User: How does an antibody grip a largely helical surface where acidic and basic side chains lie among nonpolar ones? The target is a bacterial XRE family transcriptional regulator, possibly a single domain of it.

Target sequence: MHDYDIRSKIGLRIKELRAERGVSQEEFANLIGMSRSYFGEVETGKRNVAAVNLEKIAKGLGVSLAEFFDSEFFGE

Starting antibody Fv: VH: QVQLQESGPGLVEPSGTLSLTCAVSGGSIGSIQLYTWVRQTPGTGLEWIGEIFRAPVTYYNPSLKSRVTISVDKSKNQFSLKLSSVIAADTAAYYCARTELTGYSLAYWGQGTLVTVSS VL: DIQMTQSPSSLSASVGDRVSITCRASQNISDFLNWYQQKPGKAPKLLINARGENSSGVPSRVSGSGSGTDFTLTISSLQSEDFATYYCQQTFFEPQTFGQGTKVEIK

Predicted structure:
Amino acid sequence: MHDYDIRSKIGLRIKELRAERGVSQEEFANLIGMSRSYFGEVETGKRNVAAVNLEKIAKGLGVSLAEFFDSEFFGE
Amino acid sequence: QVQLQESGPGLVEPSGTLSLTCAVSGGSIGSIQLYTWVRQTPGTGLEWIGEIFRAPVTYYNPSLKSRVTISVDKSKNQFSLKLSSVIAADTAAYYCARTELTGYSLAYWGQGTLVTVSS
Amino acid sequence: DIQMTQSPSSLSASVGDRVSITCRASQNISDFLNWYQQKPGKAPKLLINARGENSSGVPSRVSGSGSGTDFTLTISSLQSEDFATYYCQQTFFEPQTFGQGTKVEIK
């Protein structure tokens, strides 16, 4: 289906941080005012998330963008 | 090649705790892998219980979240399932599996173990 | 939760027949659908991943198609080893959910 590319890495990071907060996909999407379908596409890596929406997600997760990308998912 | 094997008691009393362990061989339980528990009840099919991405990051089926704990013992290369306050409906075959990071397919499965909640 | 509805629940077929099993999702799940085969007393076995790729050792007579809400597993020429129960699984929304299964029997 899907390459393990930057979109997938972003999705996995979101899934990881969301799980640390103990919130479901639906609860989190509602919290940040994002449709469940759009958030699902982002979290699964299907959607190339826009920077503004990524910032909204990071804020909802309680992390800065720097903290969001501080993960082995984005290392070489 | 990665192999998974479930172990634990096959009979649990109502209100007790179901406790299973999955031994992983041919690969290391690392920080970037998804290990999953699935169950299959007689006549109903398959149900995803939850998974552990890396210790302690876990994801649980909301229907079971209040009763389920999935954990990892890295020194033994094992992950575990505990389901508390069991009832007859928890009688099922329990499988451990490893989930691929893209697409989330369950590419590797244990043989499964039947757990019966008596009475 | 996303309800996955398989059709038919069972079917009878002969060696050499072409069979199709459908899986319908209650909401759009993009292309995040996996197919599994299960024989009695054994664990499920991955047949086709969400990329539409056959898993190792799965013959080309088994194929998957569809996206969105409607998905189909096709076995173009049934063989004796294909008599089993088949499950679809969506992985787009949490919790991941499976269809109720389709039993393919010899007749």
């Amino acid at each position: 289906m899907h390459d393990y590319d930057i979109r997938s890495k972003i999705g996995l990071r979101i899934k990881e941080l969301r799980a640390e907060r103990g919130v479901s996909q639906e609860e989190f999407a509602n919290l940040i005012g994002m449709s469940r379908s759009y958030f699902g596409e982002v979290e699964t890596g299907k959607r190339n998330v826009a920077a503004v929406n990524l910032e909204k997600i990071a804020k909802g997760l309680g992390v800065s963008l720097a903290e969001f990308f501080d993960s082995e998912f984005f290392g070489e | 090649q990665v192999q998974l094997q479930e172990s634990g008691p096959g009979l649990v009393e109502p209100s007790g705790t179901l406790s299973l362990t999955c031994a992983v061989s041919g690969g290391s339980i690392g920080s970037i892998q998804l290990y999953t528990w699935v169950r299959q009840t007689p006549g109903t099919g398959l149900e995803w219980i939850g998974e552990i991405f890396r210790a302690p990051v876990t994801y649980y089926n909301p229907s079971l979240k209040s009763r389920v704990t999935i954990s990892v013992d890295k020194s033994k290369n094992q992950f575990s399932l505990k389901l508390s306050s069991v009832i007859a409906a928890d009688t099922a075959a329990y499988y451990c599996a490893r989930t691929e990071l893209t697409g989330y397919s369950l590419a590797y499965w244990g043989q499964g173990t039947l757990v019966t909640v008596s009475s | 939760d996303i309800q996955m509805t398989q059709s038919p629940s069972s079917l009878s077929a002969s060696v050499g027949d072409r069979v199709s099993i459908t899986c319908r999702a209650s909401q759009n799940i993009s292309d995040f659908l996996n197919w599994y085969q299960q024989k009695p007393g054994k664990a499920p076995k991955l047949l086709i991943n969400a990329r539409g790729e056959n898993s190792s050792g799965v013959p080309s007579r088994v194929s998957g198609s569809g996206s969105g809400t409607d998905f189909t597993l096709t076995i173009s020429s049934l063989q004796s080893e294909d008599f089993a129960t088949y499950y679809c699984q969506q992985t787009f929304f949490e919790p991941q959910t499976f269809g109720q299964g389709t039993k393919v029997e010899i007749k």

Reply: It has to cover nonpolar surface while finding partners for the charges it screens from water. All the structures and binding outcomes here come from computation, not measurement. Numbering runs sequentially along each chain, not by an antibody scheme. Binder residues are marked heavy or light, and the rest belong to the target. Each mutant is compared with the parent sequence, meaning the best design so far.

User: What is the expected outcome of light A50→L?

Reply: Binding is predicted to be impaired, so the parent sequence stays. This CDR-L2 alanine has no steady target contact, and with leucine the complex cannot be modelled confidently. No lost contact explains the result.

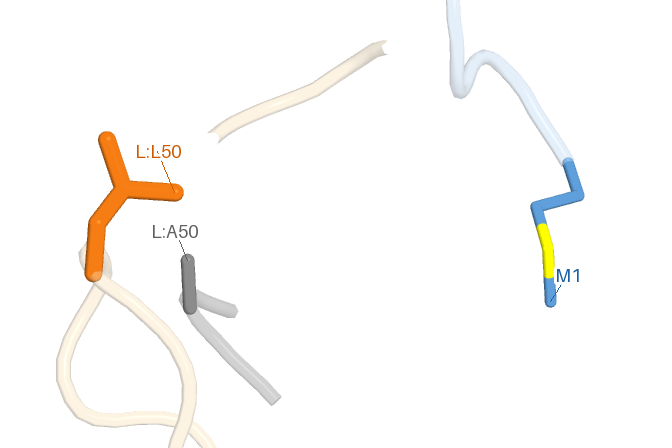
Light A50→L near target M1, with the old side chain gray, the new one orange and target residues blue. Throughout, dashed lines are the polar contacts of just the one model drawn; a bond that most other predictions lack is treated as absent in the text.

User: Does light F32→N give the target a stronger partner?

Reply: Yes, a stronger one is predicted, and it becomes the parent sequence. In CDR-L1, phenylalanine lies against T44 and K46, whereas asparagine touches T44 and hydrogen bonds to it. A small amide may suit this polar spot better. The pose also shifts, bringing heavy L34 and heavy F53 onto target L12, and heavy L101 onto target S8.

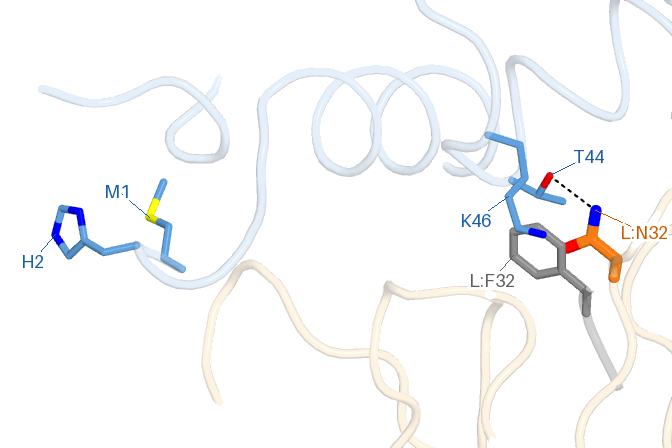
Light F32→N with target M1, H2, T44 and K46.

User: After light E94→Y, how well is the antibody expected to bind?

Reply: Probably far less well, and the mutation is dropped. The CDR-L3 glutamate forms salt bridges with K15 and R18 and a backbone hydrogen bond to Q25. Tyrosine yields no reliable pose, plausibly because a bulky neutral ring cannot pair with those charges.

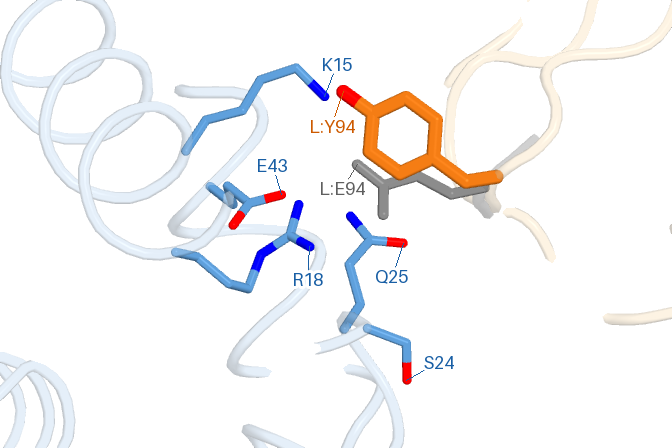
Light E94→Y laid onto the earlier pose, with target K15, R18, Q25 and E43.

User: Estimate whether heavy Y104→N improves, impairs or maintains binding.

Reply: It is expected to impair binding greatly, so tyrosine stays. This CDR-H3 residue rests on K15 and T44 and hydrogen bonds to the E43 backbone. The mutant's placement is uncertain; asparagine may be too short to do both jobs.

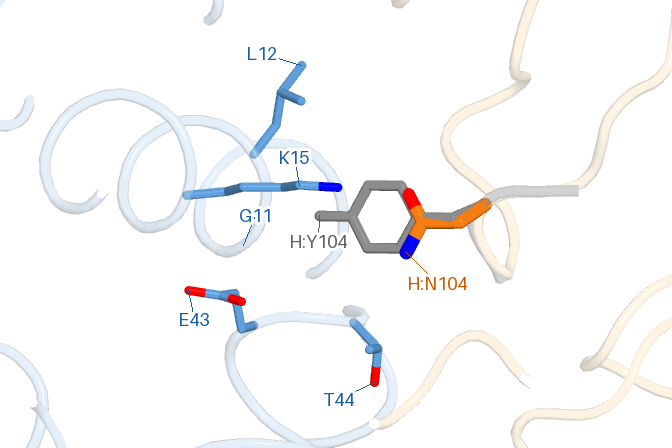
Heavy Y104→N with target L12, K15, E43 and T44.

User: What is expected of light E94→D?

Reply: Binding is predicted to improve, and aspartate carries forward. It keeps the K15 and R18 salt bridges and the Q25 contacts, and still sits near the like charge of E43. Light F92 gains a backbone hydrogen bond to Q25 while leaving S37. The shorter acid may let the loop settle more favorably.

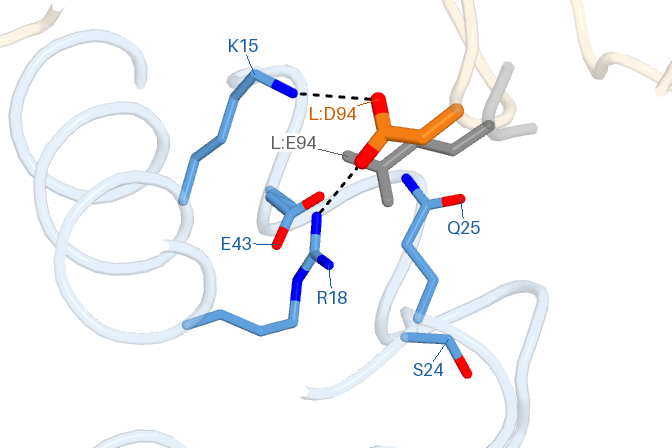
Light E94→D with target K15, R18, Q25 and E43.

User: Would heavy F53→Y + light D31→L + light R51→E + light F92→Y make a stronger partner?

Reply: No, a much weaker one is predicted, with no dependable pose, and none is kept. In the parent sequence, heavy F53 covers L12, K15, E16 and A19, and light F92 covers G40 and E41. Light D31 pairs with K46, and light R51 with D5. Removing both salt bridges could be costly, but the added hydroxyls cannot be judged separately.

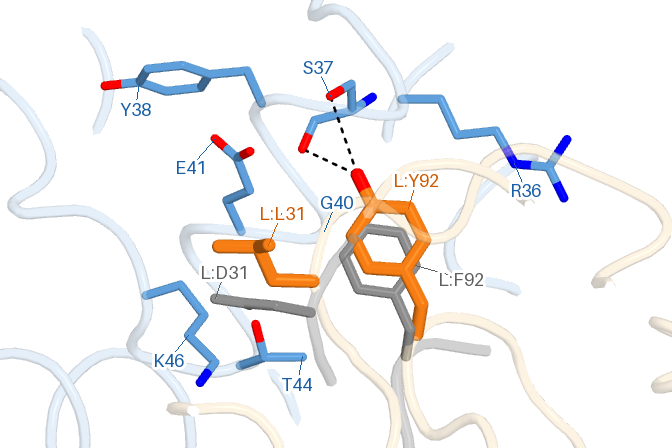
Light F92→Y + light D31→L with target S37, G40, E41 and K46.

User: How well is it predicted to bind after light F92→L alone?

Reply: Probably less well, so the parent sequence stands. Leucine preserves the backbone hydrogen bond to Q25 and the packing against G40 and E41, so local contacts do not explain the decline. Farther away, heavy R54 trades a salt bridge with E20 for one with E72, and heavy F53 leaves A19.

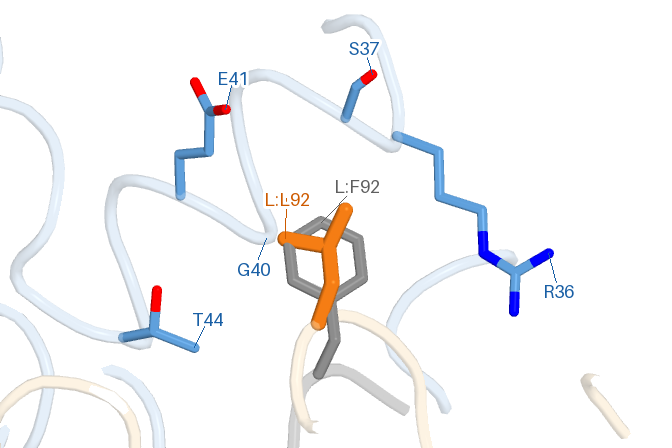
Light F92→L with target S37, G40 and E41.

User: Estimate the effect of heavy S31→I + heavy E100→Q + light N32→F + light F92→L.

Reply: It is computed to impair binding severely, and the set is discarded. Beforehand, heavy S31 hydrogen bonds to E72, heavy E100 touches Y4, light N32 hydrogen bonds to T44, and light F92 lies over G40 and E41. No trustworthy pose emerges afterward. Both light mutations go against earlier single comparisons and may contribute, but the heavy ones are not isolated.

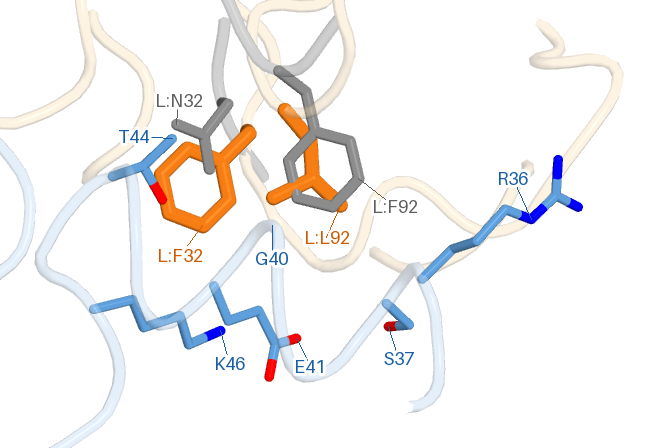
Light F92→L + light N32→F with target G40, E41, T44 and K46.

User: What outcome is expected for heavy E51→H + light D94→H?

Reply: Modelled binding is much impaired, and both acids stay. Heavy E51 in CDR-H2 pairs with K15, and light D94 with K15 and R18. The mutant has no well-defined binding position. Histidine is mostly neutral, so these target charges presumably lose their partners.

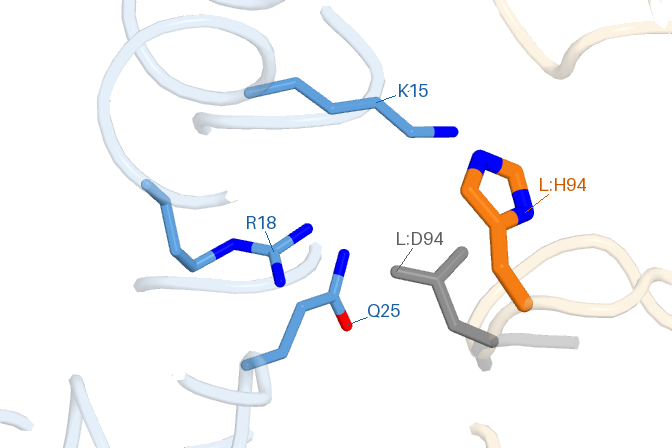
Light D94→H with target K15, R18 and Q25.

User: Does heavy S31→I + heavy I32→Y give a stronger partner?

Reply: Yes, by prediction, and both CDR-H1 mutations join the parent sequence. Heavy I31 gives up serine's hydrogen bond to E72 but lies against both E72 and F73. Heavy Y32 retains contact with Y4 and F73, reaches K9 and hydrogen bonds to the F73 backbone. Fuller coverage of this partly aromatic patch may explain the gain, which belongs to the pair.

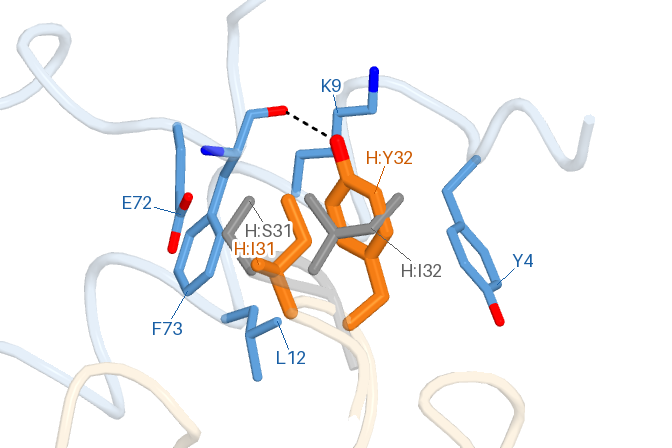
Heavy S31→I + heavy I32→Y with target Y4, K9, E72 and F73.

User: After heavy T58→M, how well is it expected to bind?

Reply: Probably much less well, so threonine remains. This CDR-H2 residue only grazes A19, yet methionine leaves the complex without a convincing arrangement. So slight a contact does not account for the loss.

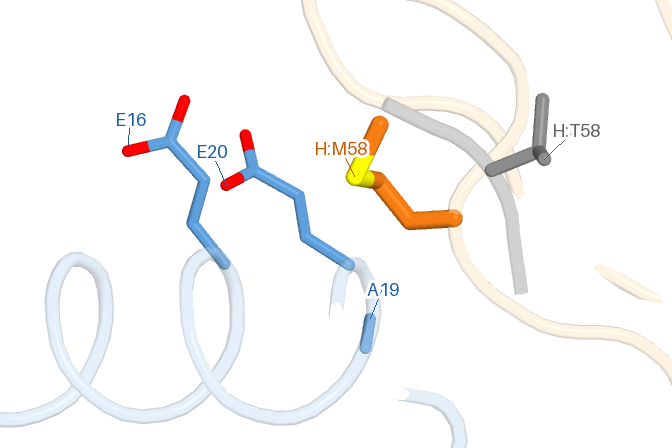
Heavy T58→M with target E16, A19 and E20.

User: Does heavy Q33→N + light S30→N + light F92→L + light P95→W improve, impair or maintain binding?

Reply: It is predicted to improve binding, and all four carry forward. Heavy N33 hydrogen bonds to Y4, which glutamine only brushes. Light N30 hydrogen bonds to E41, where serine has no steady contact. Light L92 keeps the Q25 backbone bond and touches S37, G40 and E41, while phenylalanine in this parent sequence lies only against G40. Neither residue at light 95 steadily meets the target. The new hydrogen bonds may help, but no mutation can take the credit, and the leucine alone is unfavorable in the earlier background.

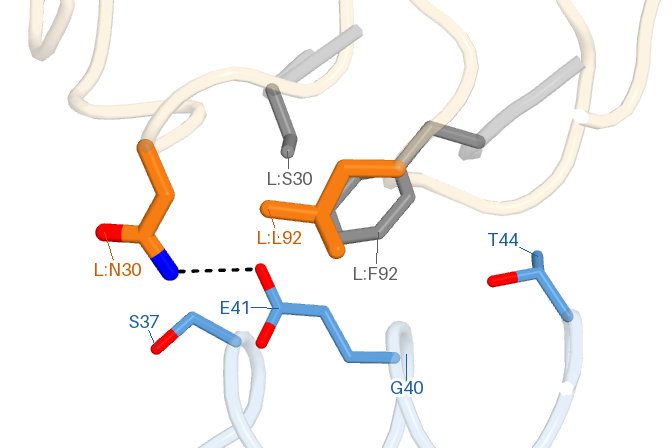
Light F92→L + light S30→N with target S37, G40, E41 and T44.

User: Report the expected outcome of heavy V57→T.

Reply: Predicted binding is comparable, and the parent sequence is unchanged. Valine in CDR-H2 leans on E16, while the similarly sized threonine just skims E16 and A19. That packing seems to contribute little.

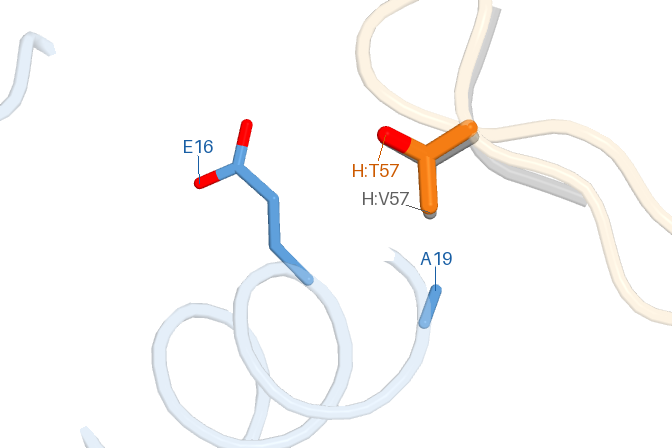
Heavy V57→T with target E16 and A19.

User: Is the light D31→W mutant a stronger partner?

Reply: No, it is predicted to be far weaker and is set aside. The CDR-L1 aspartate forms a salt bridge with K46, despite lying near E41. Tryptophan gives no credible pose, perhaps because it removes that pairing and adds bulk at a polar spot.

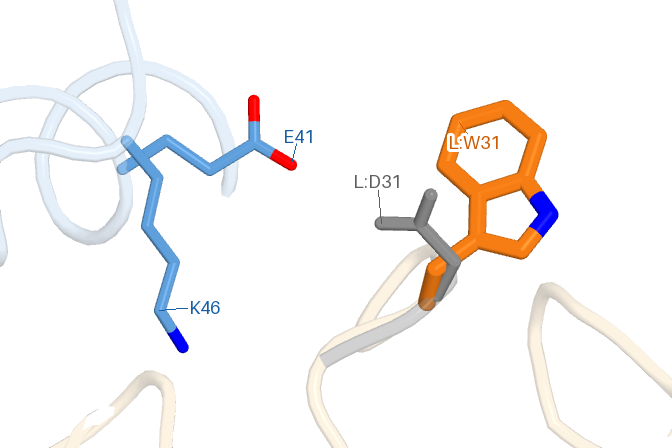
Light D31→W with target E41 and K46.

User: How well is it predicted to bind after heavy F53→M + light D94→N?

Reply: Probably far less well, so neither is retained. Methionine keeps the ring's contacts with L12, K15 and F73 but loses E16. Asparagine keeps a backbone hydrogen bond to Q25 but loses the other Q25 contacts and the R18 salt bridge. Heavy R54 also loses its bridge to E16. The missing charge at light 94 is a plausible cause, consistent with the other mutants there, though it is not isolated.

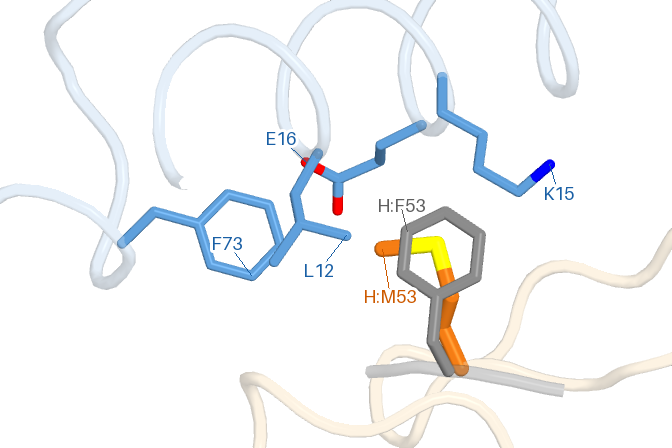
Heavy F53→M with target L12, K15, E16 and F73.

User: Estimate what light L92→G does to binding.

Reply: It is expected to impair binding sharply, and leucine stays. Glycine hardly reaches Q25, losing the backbone hydrogen bond there and the packing against S37, G40 and E41. A side chain probably both fills the space over G40 and steadies the loop.

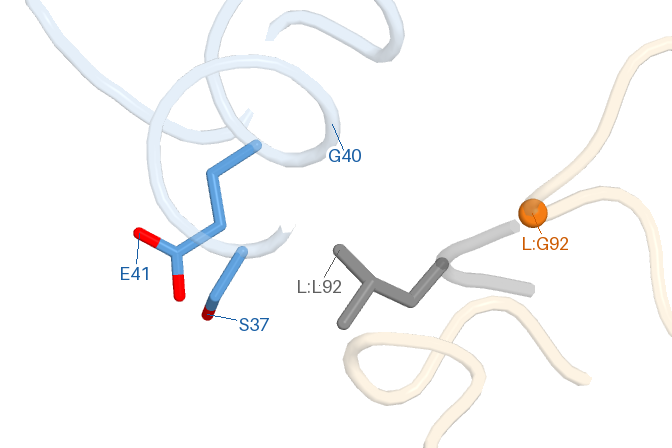
Light L92→G with target S37, G40 and E41.

User: What is expected of heavy R54→K + light T91→N?

Reply: Binding is predicted to improve, and both are kept. In CDR-H2, lysine preserves arginine's packing against E16, E72 and F73 and its E16 salt bridge, and adds a bridge to E72. Light 91 has only glancing contact with T44 either way, and light D94 loses a backbone hydrogen bond to Q25. The added charge pair may be responsible, but neither mutation is tested alone.

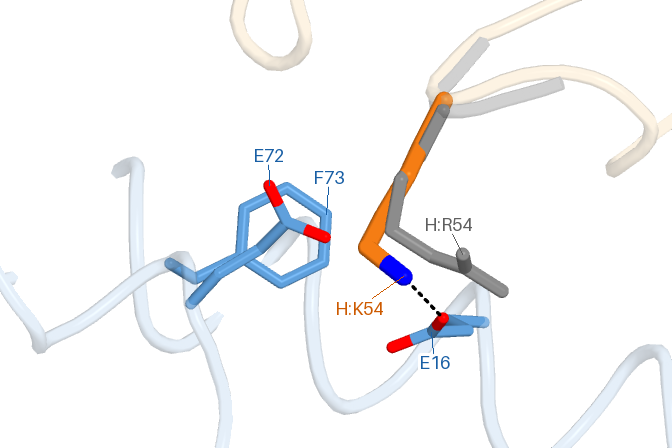
Heavy R54→K with target E16, E72 and F73.

User: Which design comes out best overall?

Reply: That latest mutant does. It is predicted to bind far better than the starting antibody, with a confidently modelled interface.

Its sequence: VH: QVQLQESGPGLVEPSGTLSLTCAVSGGSIGIYNLYTWVRQTPGTGLEWIGEIFKAPVTYYNPSLKSRVTISVDKSKNQFSLKLSSVIAADTAAYYCARTELTGYSLAYWGQGTLVTVSS VL: DIQMTQSPSSLSASVGDRVSITCRASQNINDNLNWYQQKPGKAPKLLINARGENSSGVPSRVSGSGSGTDFTLTISSLQSEDFATYYCQQNLFDWQTFGQGTKVEIK

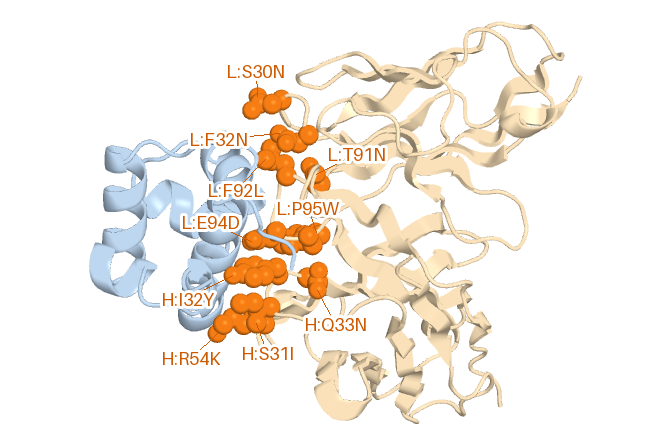
The whole final complex, with the target pale blue, the binder pale orange and side chains that differ from the start as orange spheres.

User: What does this target want from a binder?

Reply: The predictions favor matched charges: heavy E51 facing K15, light D31 facing K46, and an acid at light 94 facing R18, preferably aspartate. In the favored design, heavy K54 meets the target acids E16 and E72.

They also favor nonpolar and aromatic side chains over target Y4, L12 and F73, supplied by heavy I31, heavy Y32, heavy L34, heavy F53 and heavy L101, with heavy Y104 against T44. Around target E41 and K46, small amides fit well: light N30 hydrogen bonds to E41, and light N32 ends up bonding to both. Light 92 calls for a substantial nonpolar side chain over G40, whether phenylalanine or, in the final combination, leucine.

The predictions argue against neutralizing the paired acids, shrinking heavy Y104 to asparagine or stripping light 92 to glycine. They also disfavor leucine at light 50 and methionine at heavy 58, so a position with little target contact is not necessarily free to take a larger side chain.